Nanobody variants against a bacterial DUF2442 domain-containing protein

A phenylalanine in a loop just past a helix is the only aromatic residue at this site on the target, a bacterial DUF2442 domain-containing protein. The site also takes in strands that mix acidic and aliphatic side chains. All structures and binding outcomes here are computer predictions, not measurements.

Target sequence: MIDVEVTDDELIVGLADGRVISAPLLWFPRLSYGTVAERNNFVIQRTSIHWPDLDEDIGVETLLLGRGLGERPESFQRWLEQRNKIYA

Starting nanobody: QVQLVETGGGLVQAGGSLRLSCAASGNSISNYRLGWYRQAPGKQRELVAAINSYGYANYADSVQGRFTISRDNAKNAVYLQMNSLTPEDTAVYFCNANLRRGSSSGNYENYWGQGTQVTVSS

Computed backbone of the complex, before any changes:
Amino acid sequence: MIDVEVTDDELIVGLADGRVISAPLLWFPRLSYGTVAERNNFVIQRTSIHWPDLDEDIGVETLLLGRGLGERPESFQRWLEQRNKIYA
Amino acid sequence: QVQLVETGGGLVQAGGSLRLSCAASGNSISNYRLGWYRQAPGKQRELVAAINSYGYANYADSVQGRFTISRDNAKNAVYLQMNSLTPEDTAVYFCNANLRRGSSSGNYENYWGQGTQVTVSS
Repeated sequence: MIDVEVTDDELIVGLADGRVISAPLLWFPRLSYGTVAERNNFVIQRTSIHWPDLDEDIGVETLLLGRGLGERPESFQRWLEQRNKIYA
Repeated sequence: QVQLVETGGGLVQAGGSLRLSCAASGNSISNYRLGWYRQAPGKQRELVAAINSYGYANYADSVQGRFTISRDNAKNAVYLQMNSLTPEDTAVYFCNANLRRGSSSGNYENYWGQGTQVTVSS
């Protein structure tokens, strides 16, 4: 069973084995920068969660390991620049 | 405190439709994330659909396109419209209301109804 909840402060993921993982939303700059609508528009995949409006993918393994969480500043800046072109 | 009571379960033929209702009492549910879960014999309880306080819904893959969750805050209720039912949808369906699910940091509220049986015959 996989369940996903995005609050104002946390990403909360329920795993098929009954575990629940949460992480601060600030670790995911695209989610933090996105609107409430964009953050709530996600697709649950086998081992990841995809946000089409933000072009973001977060893997369950990434959440479990805790390493490599959060997007590098350079990658976020490239994403932000592309997003600003669409809205410009 | 919130009390949840499910209604609308029953026996239905494959391909049919059924509408579940969950009435809440004791407090307003307008700030709660509302959900429908189901549990078939010998299986773990699984999420079917959830709708947050902003009105955004998410669905299990197995029901996407066939089921619709909705909420009516004025009536203090949440609903599940189930279309194109198959025998694999047979389960006890539970209503859930939660606020800040899974958080260790503060006030977490999590309420369950008693469940209603849905049986889909072939």

Numbering is sequential along each chain and follows no antibody scheme. Each variant is compared with the parent sequence, meaning the best design up to that point. Mutations are always in the binder.

Variant 1. N58I puts a branched hydrocarbon in place of an amide in CDR2. The starting design has no reliable placement on the target, so N58 has no assignable partners. For binding, N58I is predicted to be detrimental. The variant cannot be placed reliably either, so contacts offer no explanation.

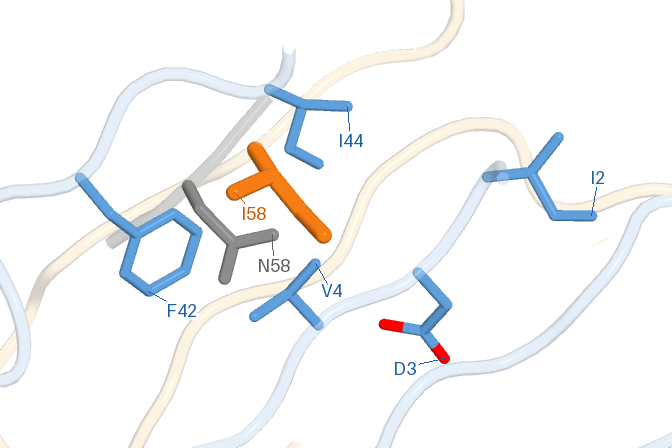
N58I near target I2, D3, V4, F42 and I44, with the old side chain gray, the new one orange and target residues blue. Each close-up shows one of several predicted models, with close polar atoms joined by dashes; some don't hold up in repeat predictions, and the text doesn't count them.

Variant 2. Y54E exchanges a CDR2 aromatic, also without assignable partners, for an acid. Binding is expected to increase relative to the parent sequence. The binder now takes a defined position, although E54 only grazes target V36, which is too little to explain the gain. Y54E is carried forward.

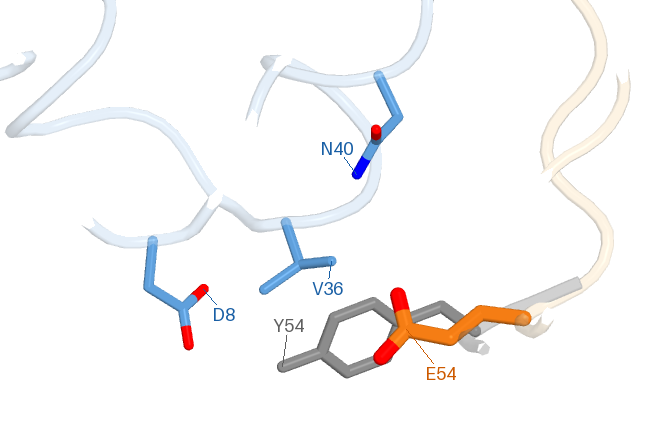
Y54E with target D8, V36 and N40.

Variant 3. Y56K replaces the CDR2 ring that rests against V36, A37 and N40 of the target helix. With lysine here, predicted affinity falls sharply. The binding mode becomes uncertain, probably because a thin, charged chain cannot cover the helix as a broad ring does.

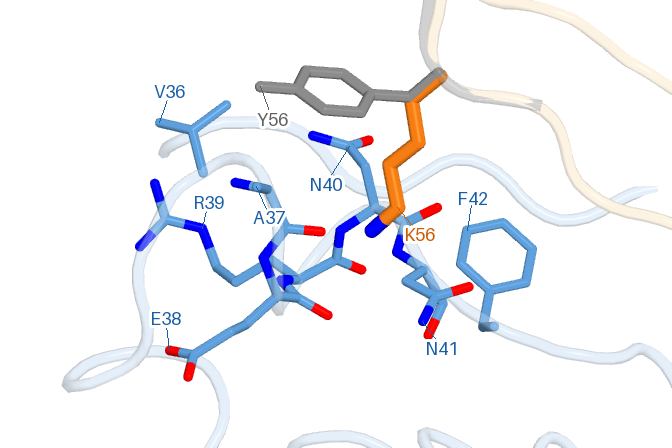
Y56K laid onto the parent's pose, with target V36, A37, N40 and F42 among the residues shown.

Variant 4. R33H alters a CDR1 arginine that forms a salt bridge with target D3, hydrogen bonds to the V4 backbone and lies against E5. The mutation is predicted to be strongly detrimental. No dependable complex remains. Histidine is shorter and mostly uncharged, so it likely serves this acidic strand poorly.

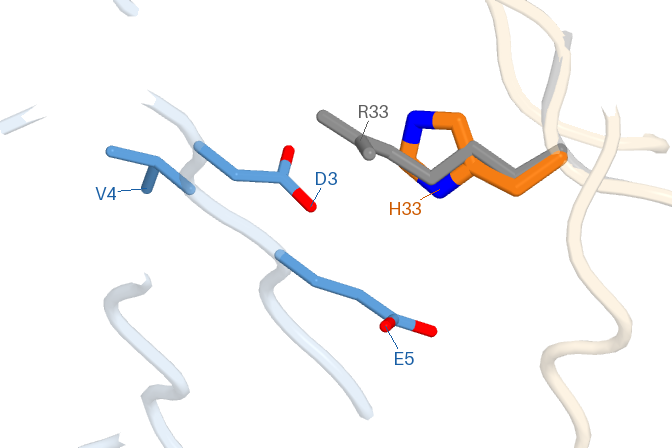
R33H laid onto the parent's pose, with target D3, V4 and E5.

Variant 5. Y56F+N98V removes the hydroxyl from the ring on target V36, A37 and N40, and makes hydrophobic a CDR3 residue that skims target E5. Binding is expected to drop far below that of the parent sequence. The binder loses its defined position, and either mutation could be responsible.

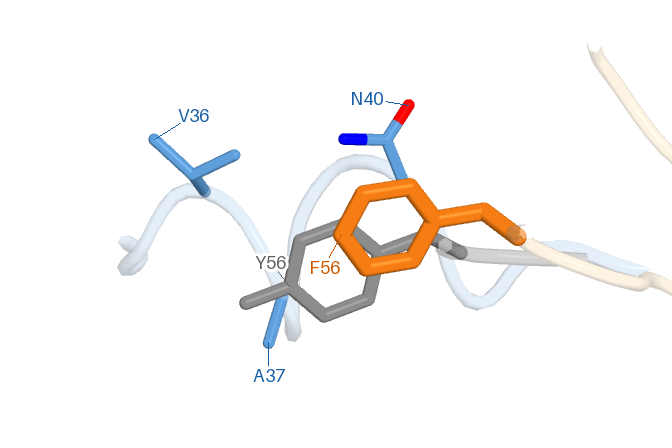
Y56F with target V36, A37 and N40.

Variant 6. R33M puts a long, neutral side chain where arginine engages target D3, V4 and E5. Modelled affinity falls steeply, and the placement is again unreliable. Methionine keeps much of the reach, which suggests that positive charge and hydrogen bonding are what this position needs.

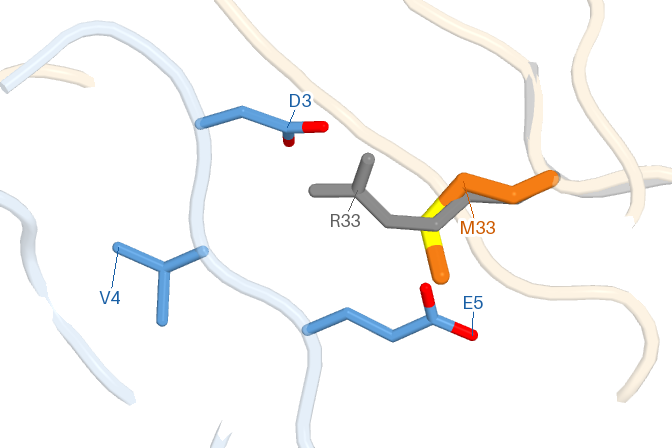
R33M laid onto the parent's pose, with target D3, V4 and E5.

Variant 7. S104H enlarges a CDR3 serine that hydrogen bonds to target S22. In the prediction, the mutation is neutral. H104 bonds to target E10 instead, and binder Y37 gains a hydrogen bond to target D3. Trading one polar partner for another seems to matter little here, and the parent keeps serine.

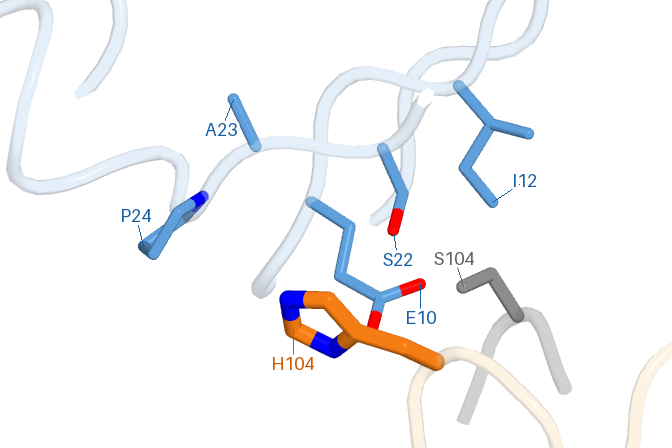
S104H with target E10, I12, S22, A23 and P24.

Variant 8. N58D turns the CDR2 amide lying against target F42 into a carboxylate. Binding is expected to decrease greatly. The variant has no trustworthy binding mode. The shape hardly changes, so the likely cost is a negative charge, with no side-chain hydrogen bond donor, beside an aromatic ring and backbone carbonyls.

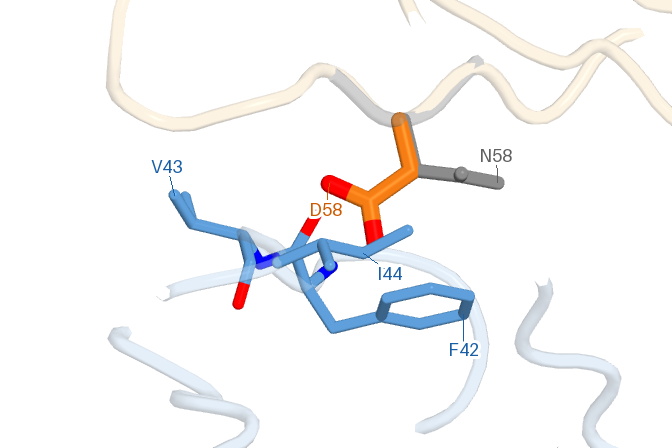
N58D laid onto the parent's pose, with target F42, V43 and I44.

Variant 9. N52K+S103R adds positive charge to CDR2, where N52 hydrogen bonds to target N40, and to CDR3, where S103 brushes target E10. Predicted affinity rises substantially. K52 keeps the bond to N40 and also reaches the target V6 backbone, while R103 still only brushes E10. Binder N58 gains hydrogen bonds to the backbone of target N40 and F42, and binder Y37 bonds to target D3. The contacts point toward lysine's longer reach, but neither mutation is tested alone. Both are carried forward.

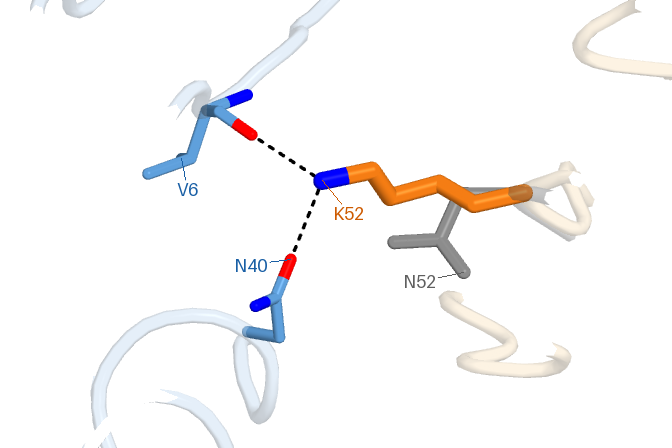
N52K with target V6 and N40.

Variant 10. R33K+Y59L changes the arginine on target D3, V4 and E5, along with a CDR2 tyrosine whose backbone pairs with that of target I44. For predicted binding, the pair is neutral. K33 forms salt bridges with D3 and E5 and keeps the V4 backbone bond, and L59 preserves the pairing with I44. Binder Y37 shifts from target D3 to I2, which binder L47 also contacts. Lysine apparently supplies the charge and reach needed at 33. The parent sequence is unchanged.

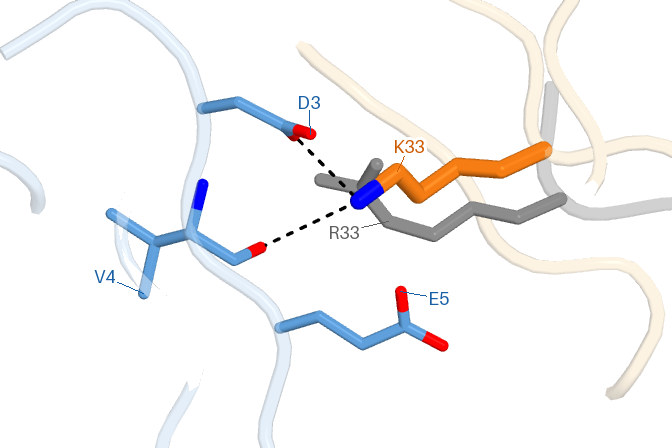
R33K with target D3, V4 and E5.

Variant 11. Y56R sets a long, flat-ended cation where tyrosine covers target V36, A37 and N40. Binding is expected to be much weaker than for the parent sequence. As with lysine, no reliable placement is found, suggesting that a flexible, charged chain is a poor match for this partly hydrophobic patch.

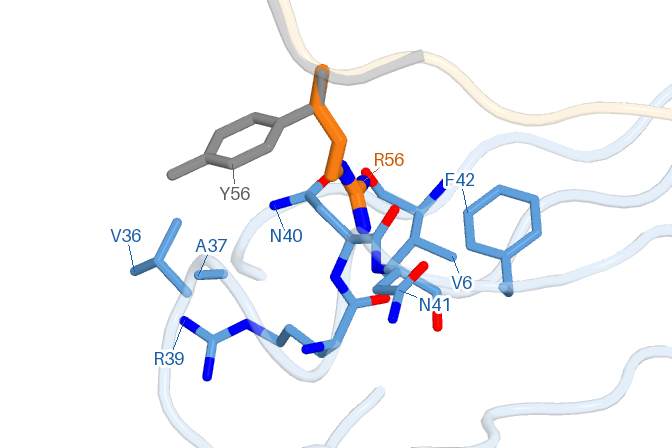
Y56R laid onto the parent's pose, with target V6, V36, A37, N40 and F42 among the residues shown.

Variant 12. R33H is applied to the parent that now carries K52 and R103, where R33 still engages target D3, V4 and E5. Computed affinity falls, though less steeply than in variant 4. The complex stays defined, but H33 makes only glancing contact with E5. Binder K52 loses its bonds to target V6 and N40, and binder Y37 moves from target D3 to I2, joined by binder L47. The stronger parent may cushion the loss, yet R33 appears to steady neighbouring contacts as well as make its own.

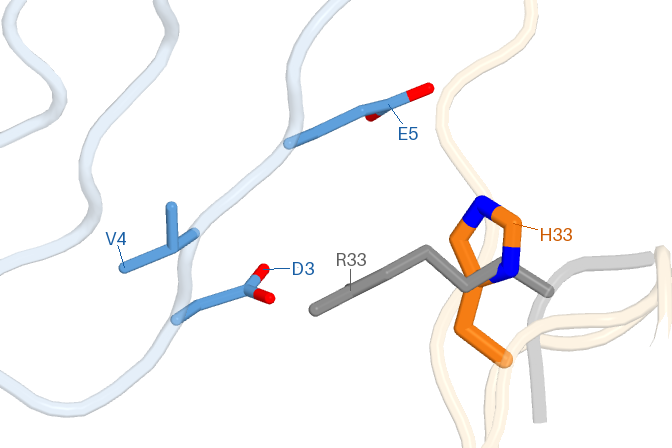
R33H with target D3, V4 and E5.

Variant 13. N98R lengthens the CDR3 residue that only skims target E5 and gives it a positive charge. The mutation is predicted to be beneficial. R98 forms salt bridges with target D3 and E5, and the likely reason for the gain is that these acids can accept another cation beside binder R33. In the framework, Y37 settles against target D3, Q44 bonds to the target A16 backbone and E46 meets target I2. N98R is carried forward.

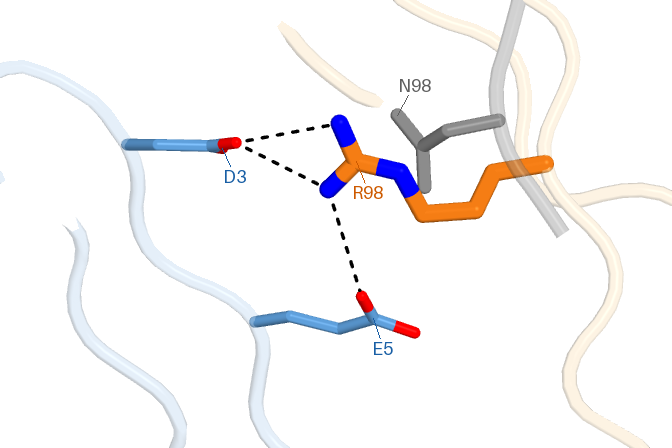
N98R with target D3 and E5.

Variant 14. N58Y+R100N changes two interface residues. Binder N58 lies against target F42 and bonds to the N40 and F42 backbone, while R100 in CDR3 rests on target E5 and I12 and forms a salt bridge with E5. Binding is expected to decrease sharply. The binder can no longer be placed with confidence. Crowding at 58 and lost charge at 100 are both plausible causes, and this variant cannot separate them.

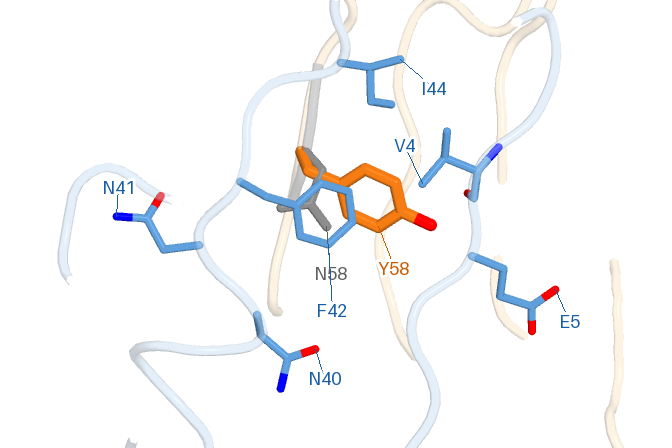
N58Y laid onto the parent's pose, with target V4, E5, N40, N41, F42 and I44.

Variant 15. Y59G strips the side chain from the residue that pairs backbone to backbone with target I44. Predicted affinity holds. The pairing survives, as it does with leucine, so the side chain seems dispensable. Binder D61 and Q64 gain contact with target V43, and the backbone of binder S104 bonds to target E10. These gains may offset binder L47 leaving target V4 and binder N58 losing its bonds to the target backbone. The parent keeps Y59.

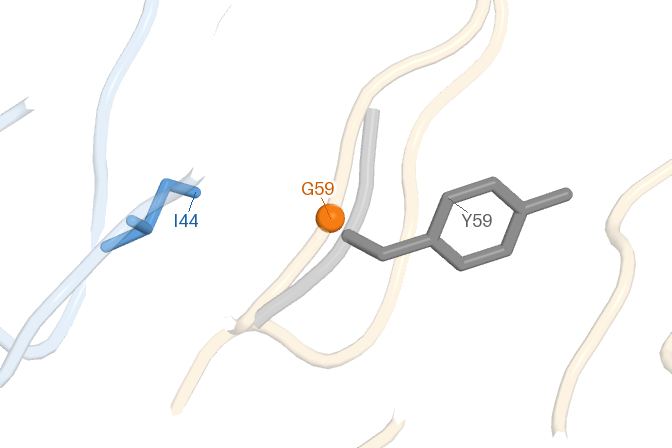
Y59G with target I44.

Variant 16. Y56F+R103S removes the hydroxyl from the ring on target V36, A37 and N40, and restores serine where R103 lightly contacts target D9. The pair is predicted to be strongly detrimental, leaving no well-defined complex. Y56F is shared with variant 5, which raises the possibility that the hydroxyl matters. However, it is never tested alone, and Y56 shows no hydrogen bond that would explain the loss.

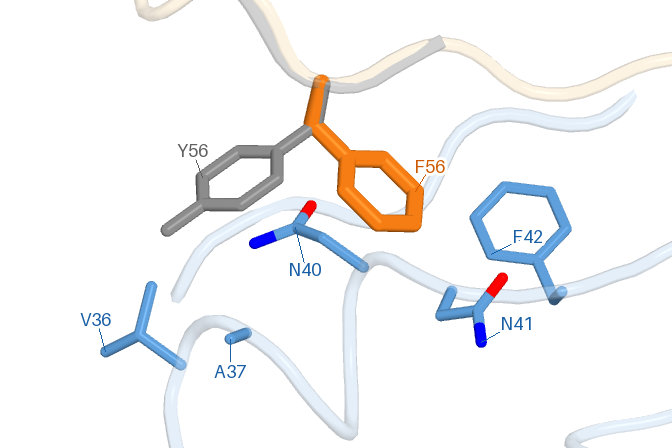
Y56F laid onto the parent's pose, with target V36, A37, N40, N41 and F42.

The best design overall is variant 13, which carries N52K+Y54E+N98R+S103R. It has a confidently modelled interface and is predicted to bind far better than the starting nanobody.

Final nanobody: QVQLVETGGGLVQAGGSLRLSCAASGNSISNYRLGWYRQAPGKQRELVAAIKSEGYANYADSVQGRFTISRDNAKNAVYLQMNSLTPEDTAVYFCNARLRRGRSSGNYENYWGQGTQVTVSS

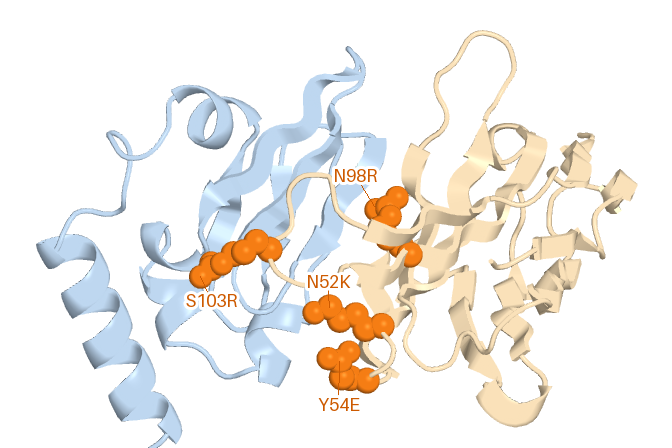
The whole final complex, with the target pale blue, the binder pale orange and side chains that differ from the start as orange spheres.

The predictions favor long, positively charged side chains facing target D3 and E5, supplied by binder R33, R98 and R100. Lysine appears acceptable at 33, whereas histidine and methionine are disfavored. At the target helix, they favor tyrosine at binder 56 over lysine or arginine, and phenylalanine is suspect. Beside it, binder K52 reaches target N40 and the V6 backbone. Against target F42, the small, neutral amide of binder N58 is preferred to aspartate and, on weaker evidence, to isoleucine or tyrosine.

Backbone pairing completes the modelled interface, with binder L47 joining target I2 and binder Y59 and D61 joining target I44. Binder positions 59 and 104 appear tolerant of change, while E54 and R103 are retained without a clear structural explanation. The main things the predictions advise against are removing positive charge opposite the acidic strand and introducing charge at binder 56 or an acid at binder 58.